The target is a hemoglobin from Bacteroidota, a member of the largely helical globin family. The site spans several of its helices and their adjoining loops, and mixes exposed hydrophobic side chains with charged ones. The binder is an antibody Fv. No experimental data enter here: all structures and all effects on binding are computational predictions.

Target sequence: MTIQEINIVKRTWKLLRDVDPQLLGDVFYRRLFLTYPSVRPMFREPMTTQYHKFVDMLSLIVSRIDRPEEVMSEIAQLAQRHERYGVKPEHYPVVGETLLWTLEQGLGNQWNNDVKQAWEACYQTLVQAMLEKA

Starting Fv: VH: QVQLVQSGAEVKKPGSSVKVSCKASGGSFRKNGIHWVRQAPGQGLEWMGGIFPVFNHTDYNQRFKGRVTITADESTSTAYMELSSLRSEDTAVYYCARKEIRGRFNIGLGYWGQGTLVTVSS VL: DIVMTQTPLSLSVTPGQPASISCRSSQSLLLSNGNNFLHWYLQKPGQSPQLLIYFASKRYSGVPDRFSGSGSGTDFTLKISRVEAEDVGVYYCMQSWEKPNTFGQGTKLEIK

The two are predicted to dock like this:
């Protein structure tokens, strides 16, 4: 990721990070399950647990996106958890699409092509790290 | 400093509708939602639903199935709760409330409006 | 929906004496980080509810230290070490674990 992309991700995440994590999670997972209902059975834990795990992981990754080596153990744990739940490589584009949609809704008029490209690069960096550690 | 100010008391006939307003000041209206909670006379508290402008997102307690409509006007920082097809058991005090966020955690309903009494009688 | 059950539904307490209110949820409210999504409210006569205790045990800003909360998972307790006249009202537990958020039935505290 470029320095500009990193700055965009950190700046735009700051606009959303104080939103109720249960709201952010509910919006994300409701969209995911509406658009891709076949993935719903993979989520066995209570949804509140999923909402907080989602927000906490996203916050951690964004905070360390300029030094990704500092979160490699957390990325490895996330990859292992996804394998245990039966998550496959074809599920990551679905999650990415849902994440970008969620960010677009939350950011409103702050959303533009530069923001979209920065978040796409962030997500692809995460996915590549997860696939390498799986 | 967050403040929630509600519209005044109303007397309604069965079968009509009521619309209660809740004007918020302090904090970000867009980022923070408004929840609606009612309390029938001598009864406990019941969550009705909420609106969250940041995602154009509205949630309803299914108990009210299609009778409640919650809207917001960001330009005036005002949320509205409309309850239709009123029955005598809808007589209650209606509160708006806002969750308080500390760090990344919702610590419950920290901010409450003064309440709006809606009386439904023939 | 998560059912919240409070006991007792009514207390009559001599000023200066302790009071204890129990709340049980039909499901665990414990997140893996140790937080219980259980909150306590006081509604004084003629007033809106006010937050007292959040996450089972943490006092909200301005709440006197005679109020304490404890418990985890499904069983929770609110204690008042020495009841004062301004403590009169109805106490509610509430879960914020899932929607709809639900309240206990309330416990009315009165002074003898």
């Amino acid at each position: 990721m470029t320095i500009q992309e990193i700055n965009i991700v950190k700046r735009t995440w700051k606009l959303l990070r104080d939103v109720d994590p249960q709201l952010l999670g509910d919006v994300f997972y409701r969209r995911l399950f509406l658009t891709y209902p076949s993935v719903r059975p993979m989520f066995r834990e209570p949804m509140t647990t999923q909402y907080h795990k989602f927000v906490d992981m996203l916050s951690l990754i964004v905070s360390r996106i300029d030094r990704p080596e500092e979160v490699m153990s957390e990325i490895a744990q996330l990859a292992q958890r996804h394998e245990r739940y039966g998550v496959k490589p074809e599920h990551y584009p679905v999650v990415g699409e849902t994440l970008l949609w969620t960010l677009e809704q939350g950011l409103g008029n702050q959303w533009n092509n530069d923001v979209k490209q920065a978040w796409e690069a962030c997500y692809q960096t995460l996915v590549q790290a997860m696939l390498e550690k799986a | 400093q967050v403040q929630l100010v509600q519209s005044g008391a109303e007397v309604k006939k069965p079968g009509s509708s009521v619309k209660v307003s809740c004007k918020a000041s302090g904090g970000s209206f867009r980022k923070n939602g408004i929840h609606w909670v009612r309390q029938a006379p001598g009864q406990g508290l019941e969550w009705m639903g909420g609106i969250f402008p940041v995602f154009n997102h509205t949630d309803y307690n299914q108990r009210f199935k299609g009778r409640v409509t919650i809207t917001a006007d960001e330009s005036t920082s005002t949320a509205y709760m409309e309850l239709s097809s009123l029955r005598s058991e809808d007589t209650a005090v209606y509160y708006c409330a806002r969750k308080e966020i500390r760090g990344r955690f919702n610590i419950g309903l920290g901010y409450w409006g003064q309440g709006t009494l809606v009386t439904v009688s023939s | 929906d998560i059912v919240m059950t409070q006991t007792p539904l009514s207390l009559s307490v001599t000023p200066g004496q302790p009071a204890s209110i129990s709340c049980r949820s039909s499901q665990s409210l414990l997140l893996s980080n140790g937080n219980n999504f259980l909150h306590w409210y006081l509604q004084k006569p003629g007033q809106s509810p006010q937050l007292l205790i959040y996450f089972a045990s943490k006092r909200y800003s301005g709440v006197p230290d005679r109020f304490s909360g404890s418990g985890s998972g499904t069983d929770f307790t609110l204690k008042i070490s020495r009841v004062e006249a301004e403590d009169v009202g109805v106490y509610y537990c509430m879960q914020s674990w899932e929607k709809p958020n639900t309240f206990g039935q309330g416990t009315k505290l009165e002074i003898k």

Numbering is sequential along each chain and follows no antibody scheme. Binder residues carry VH or VL, and residues without a chain label belong to the target.

In the starting model, CDR-H2 lies over target L23, V27 and G106, with D26 and R30 alongside. CDR-H1 and CDR-H3 meet the loop at D18 to D20, and CDR-H3 also reaches H52, D56 and S59. VL contacts Q22, T48, T49 and H52. Each mutant is made from, and compared with, the parent sequence, meaning the best design up to that point.

## Mutant 1: VH D59→Y

VH D59, in CDR-H2, forms a salt bridge with target R30 but also sits near the like charge of D26. Changing it to tyrosine gives a predicted gain, and the mutant becomes the parent sequence.

The tyrosine rests against L23 and D26 and hydrogen-bonds to D26. Replacing a repulsion with a hydrogen bond, while covering nonpolar surface, probably outweighs the lost salt bridge. Elsewhere, the backbone hydrogen bond from VL W97 to Q22 disappears.

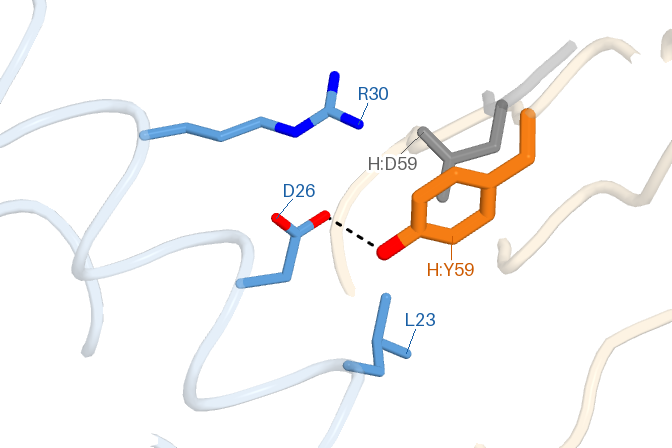
VH D59→Y near target L23, D26 and R30, with the old side chain in gray, the new one in orange and target residues in blue. Dashes in these pictures mark polar contacts in a single prediction; only those that persist from model to model count as bonds in the text.

## Mutant 2: VH Y59→L

Leucine replaces the tyrosine that contacts L23 and hydrogen-bonds to D26. The mutant underperforms in silico by a wide margin, so VH Y59 stays.

The Fv cannot be placed reliably on the target, which leaves no new contacts to read. Leucine is hydrophobic but shorter, and it has no side-chain donor, so it presumably cannot serve both L23 and D26.

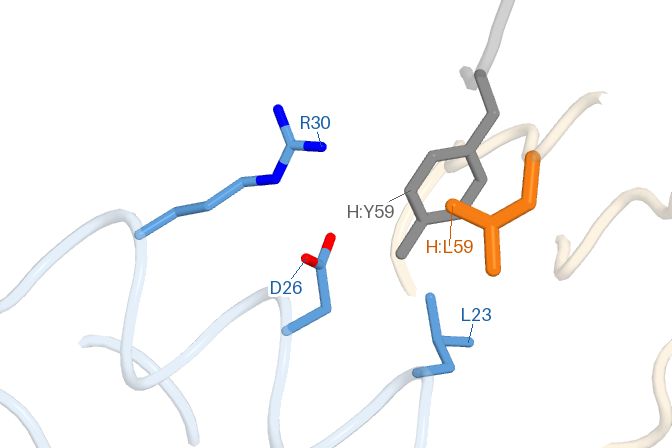
VH Y59→L, shown with target L23, D26 and R30.

## Mutant 3: VH G103→Y

VH G103, in CDR-H3, only grazes D18, and this change gives it a large aromatic side chain. The change is predicted to be harmless but brings no clear benefit, and it is not carried forward.

The tyrosine finds no consistent partner on the target. The loop seems to have room for it, but bulk that does not engage the target adds little.

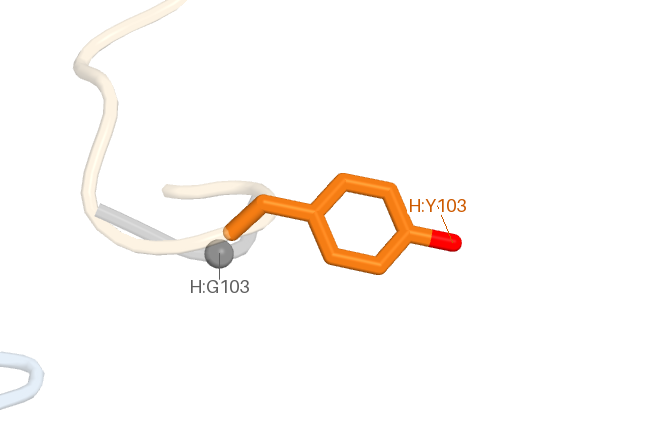
VH G103→Y, with no target residue near enough to be drawn.

## Mutant 4: VL W97→H

In CDR-L3, VL W97 lies against T48 and makes a backbone hydrogen bond to it. With histidine in its place, the predicted loss is large, and the parent sequence keeps tryptophan.

No dependable model of the complex emerges. Histidine offers the same backbone groups but a smaller, more polar ring. The broad indole may be needed to cover T48 and hold the loop where the hydrogen bond can form.

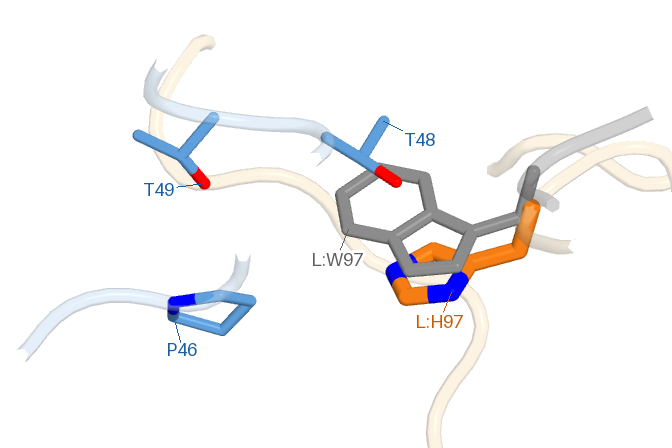
VL W97→H beside target P46, T48 and T49.

## Mutant 5: VH R104→A

This change cuts a CDR-H3 arginine back to alanine. In the model of the parent sequence, VH R104 only brushes R17, P21, V55, D56 and S59. The mutant is far inferior by the score and is set aside.

Its binding mode is uncertain, and such light contacts hardly explain so large an effect. The arginine does form a salt bridge with D56 in the starting model, however, so its charge and reach may matter more than a single structure suggests.

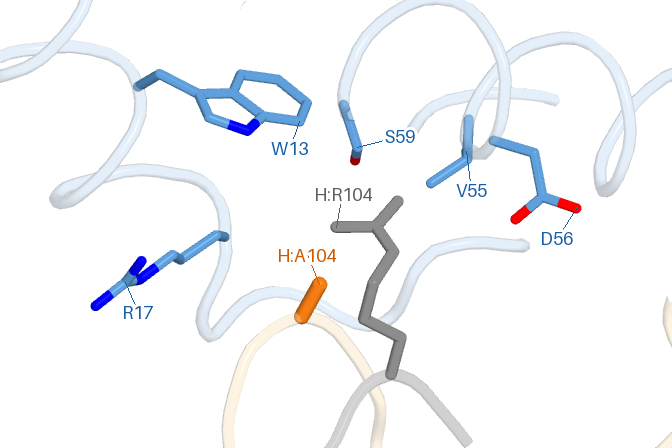
VH R104→A among target W13, R17, V55, D56 and S59.

## Mutant 6: VH K31→E

VH K31, in CDR-H1, hydrogen-bonds to the backbone of L15 and leans on V19. Reversing its charge with glutamate is predicted to be very harmful, and lysine is retained.

The prediction does not settle on an orientation for this mutant. Glutamate cannot donate a hydrogen bond to a backbone carbonyl, and it would bring negative charge toward D18, which pairs with the lysine in the starting model. Either effect could contribute.

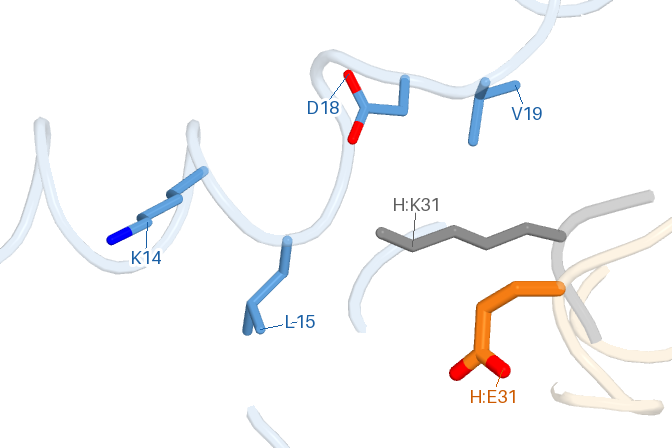
VH K31→E laid onto the pose of the parent sequence, with target K14, L15, D18 and V19.

## Mutant 7: VH Y59→N

Here a small polar amide replaces VH Y59, which touches L23 and both touches and hydrogen-bonds to D26. The result is a large predicted loss, leaving the parent sequence unchanged.

The modelled complex is too uncertain to assign contacts. Asparagine can donate a hydrogen bond, but it is probably too short to reproduce the one to D26, and it offers L23 little nonpolar surface.

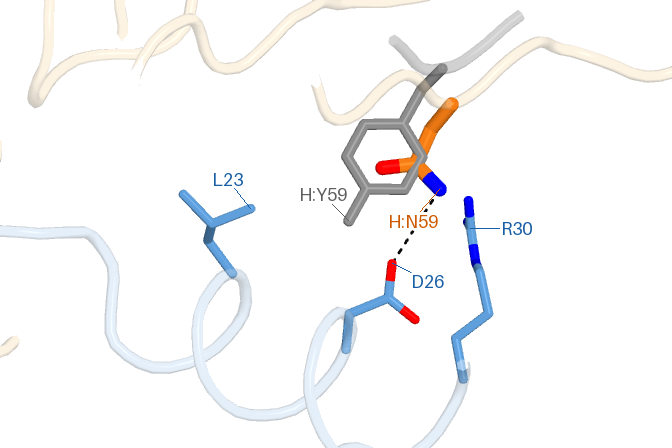
VH Y59→N in the vicinity of target L23, D26 and R30.

## Mutant 8: VH Y59→F

Phenylalanine keeps the ring that lies against L23 and D26 and removes only the hydroxyl, the side chain's means of bonding to D26. This mutant strongly underperforms in silico, and tyrosine remains.

Again there is no trustworthy placement of the Fv. The comparison points to the hydroxyl as important, most likely through its bond to D26. Taken with leucine and asparagine, it suggests that the position needs a donor held at the end of a long, rigid side chain.

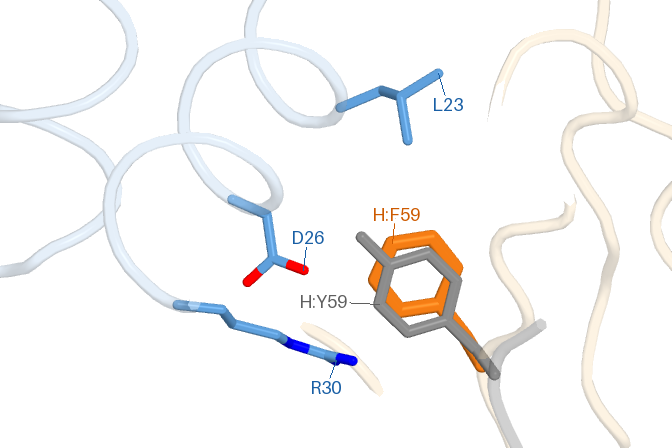
VH Y59→F with target L23, D26 and R30 drawn.

## Mutant 9: VH V54→I

VH V54, in CDR-H2, sits against G106 near the end of a target helix. Isoleucine adds one carbon and keeps the β-branched shape. The mutant is superior by the score and takes over as the parent sequence.

VH I54 still contacts G106 and gains no new partner, while neighboring VH F55 loses its contact with T102. Glycine leaves a shallow hollow on a helix surface, and the slightly larger side chain may fill it more snugly.

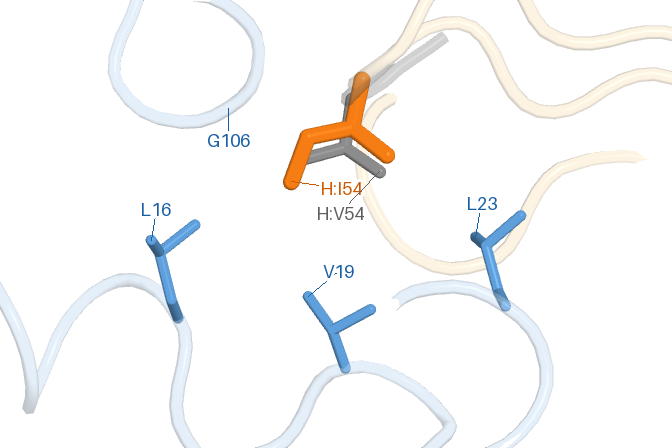
VH V54→I facing target L16, V19, L23 and G106.

## Mutant 10: VL F37→Q

The ring of VL F37, in CDR-L1, rests on H52. Exchanging it for glutamine is predicted to be strongly harmful, so the change is dropped.

Glutamine makes no lasting contact with the target. The other chain is affected too, as VH Y59 loses touch with L23 and VH R104 with R17. A flat ring against the histidine may help seat the whole Fv in a way that a flexible polar side chain does not.

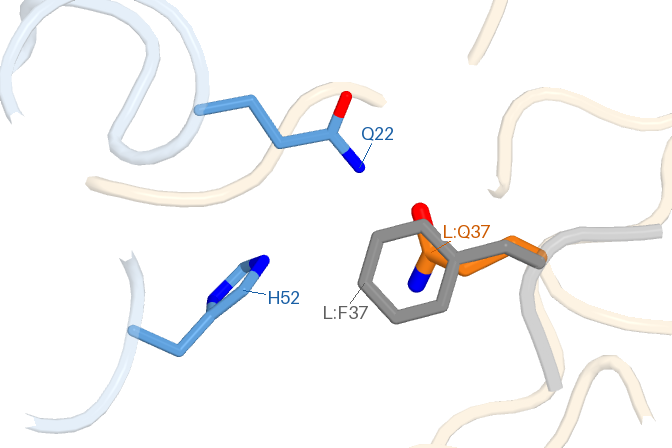
VL F37→Q next to target Q22 and H52.

## Mutant 11: VL S96→Q

VL S96, in CDR-L3, makes a backbone hydrogen bond to Q22. Lengthening it to glutamine brings a predicted loss, and serine stays in the parent sequence.

The backbone bond survives. VL L31 picks up a contact with T49, and VH R104 loses its contact with R17. These shifts do not clearly explain the result, though the longer side chain may be awkward to accommodate here.

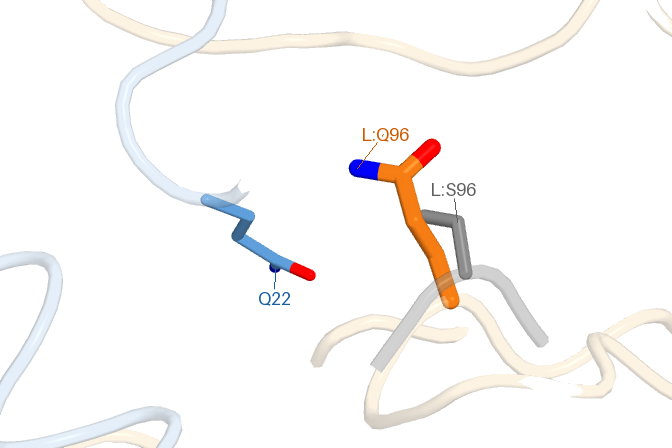
VL S96→Q with target Q22.

## Mutant 12: VH I54→F

This change puts an aromatic ring in place of the isoleucine that meets G106. By the score the mutant is far inferior, and VH I54 is kept.

No reliable bound arrangement is found. Since isoleucine improves on valine, the likely reading is a limit of size and shape: the space accepts one more carbon, but not a rigid phenyl ring.

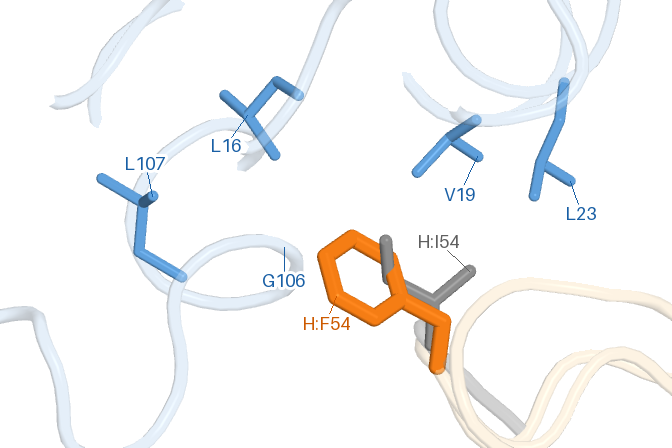
VH I54→F near target L16, V19, L23, G106 and L107.

## Mutant 13: VH F52→Y

VH F52, in CDR-H2, lies against L23, and tyrosine adds a hydroxyl to its ring. The mutant outperforms the parent sequence in silico and replaces it.

VH Y52 keeps the L23 contact and shows no hydrogen bond of its own to the target. Nearby, VH T58 gains a backbone hydrogen bond to target R30, while VH R104 loses contact with R17. The benefit may be indirect, perhaps a small adjustment in how CDR-H2 sits.

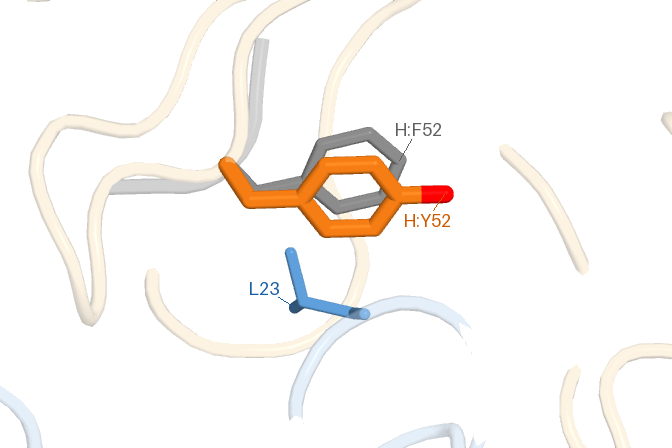
VH F52→Y alongside target L23.

## Mutant 14: VH H57→I

VH H57, also in CDR-H2, touches target L23, D26, V27 and R30 and hydrogen-bonds to both charged residues. Isoleucine has no polar side-chain atoms. The change is predicted to be helpful and is carried forward.

VH I57 contacts only target R30. The backbone bond from VH T58 to that arginine is lost, and VH R104 gains a contact with S59. This sparser set of contacts does not explain the gain. Possibly the histidine's hydrogen bonds do not repay the cost of taking it out of water, whereas isoleucine can lie along the arginine's aliphatic stem without that cost.

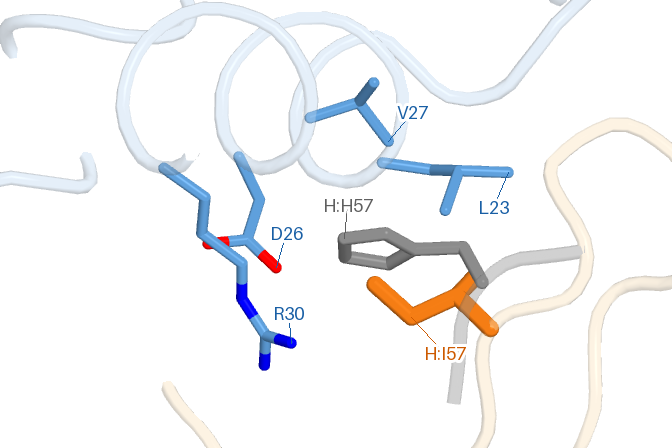
VH H57→I with target L23, D26, V27 and R30.

## The resulting design

The best design overall is mutant 14, which combines VH F52→Y, VH V54→I, VH H57→I and VH D59→Y, all in CDR-H2. It far outperforms the starting Fv in silico, and its interface is predicted with confidence.

Final Fv: VH: QVQLVQSGAEVKKPGSSVKVSCKASGGSFRKNGIHWVRQAPGQGLEWMGGIYPIFNITYYNQRFKGRVTITADESTSTAYMELSSLRSEDTAVYYCARKEIRGRFNIGLGYWGQGTLVTVSS VL: DIVMTQTPLSLSVTPGQPASISCRSSQSLLLSNGNNFLHWYLQKPGQSPQLLIYFASKRYSGVPDRFSGSGSGTDFTLKISRVEAEDVGVYYCMQSWEKPNTFGQGTKLEIK

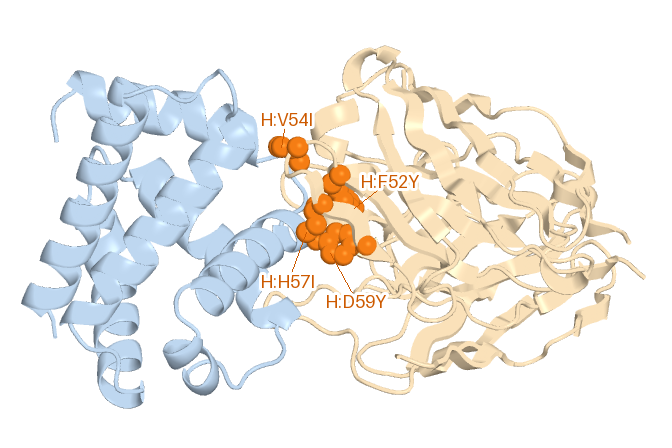
The whole final complex, with the target in pale blue, the binder in pale orange and the side chains that differ from the start as orange spheres.

## What this target wants from a binder

The predictions favor a CDR-H2 that covers the patch around L23 with aromatic and branched hydrophobic side chains. Tyrosine is preferred at VH 59, where it reaches both L23 and D26, and it is preferred over phenylalanine at VH 52. Isoleucine suits VH 54, opposite G106, and VH 57, opposite target R30. VH F55 spreads across this patch too, though no mutant tests it.

Around that core, the predictions favor positive side chains near the target's aspartates, with lysine at VH 31 by D18 and arginine at VH 104 by D56. They also favor phenylalanine at VL 37 against H52, tryptophan at VL 97 against T48, and the small serine at VL 96 beside Q22.

They disfavor acidic residues facing D18 or D26, removal of the hydroxyl or ring at VH 59, truncation of VH R104, and more polar substitutes for the two VL aromatics. Added bulk is also best avoided where room appears limited, as with phenylalanine at VH 54 or glutamine at VL 96.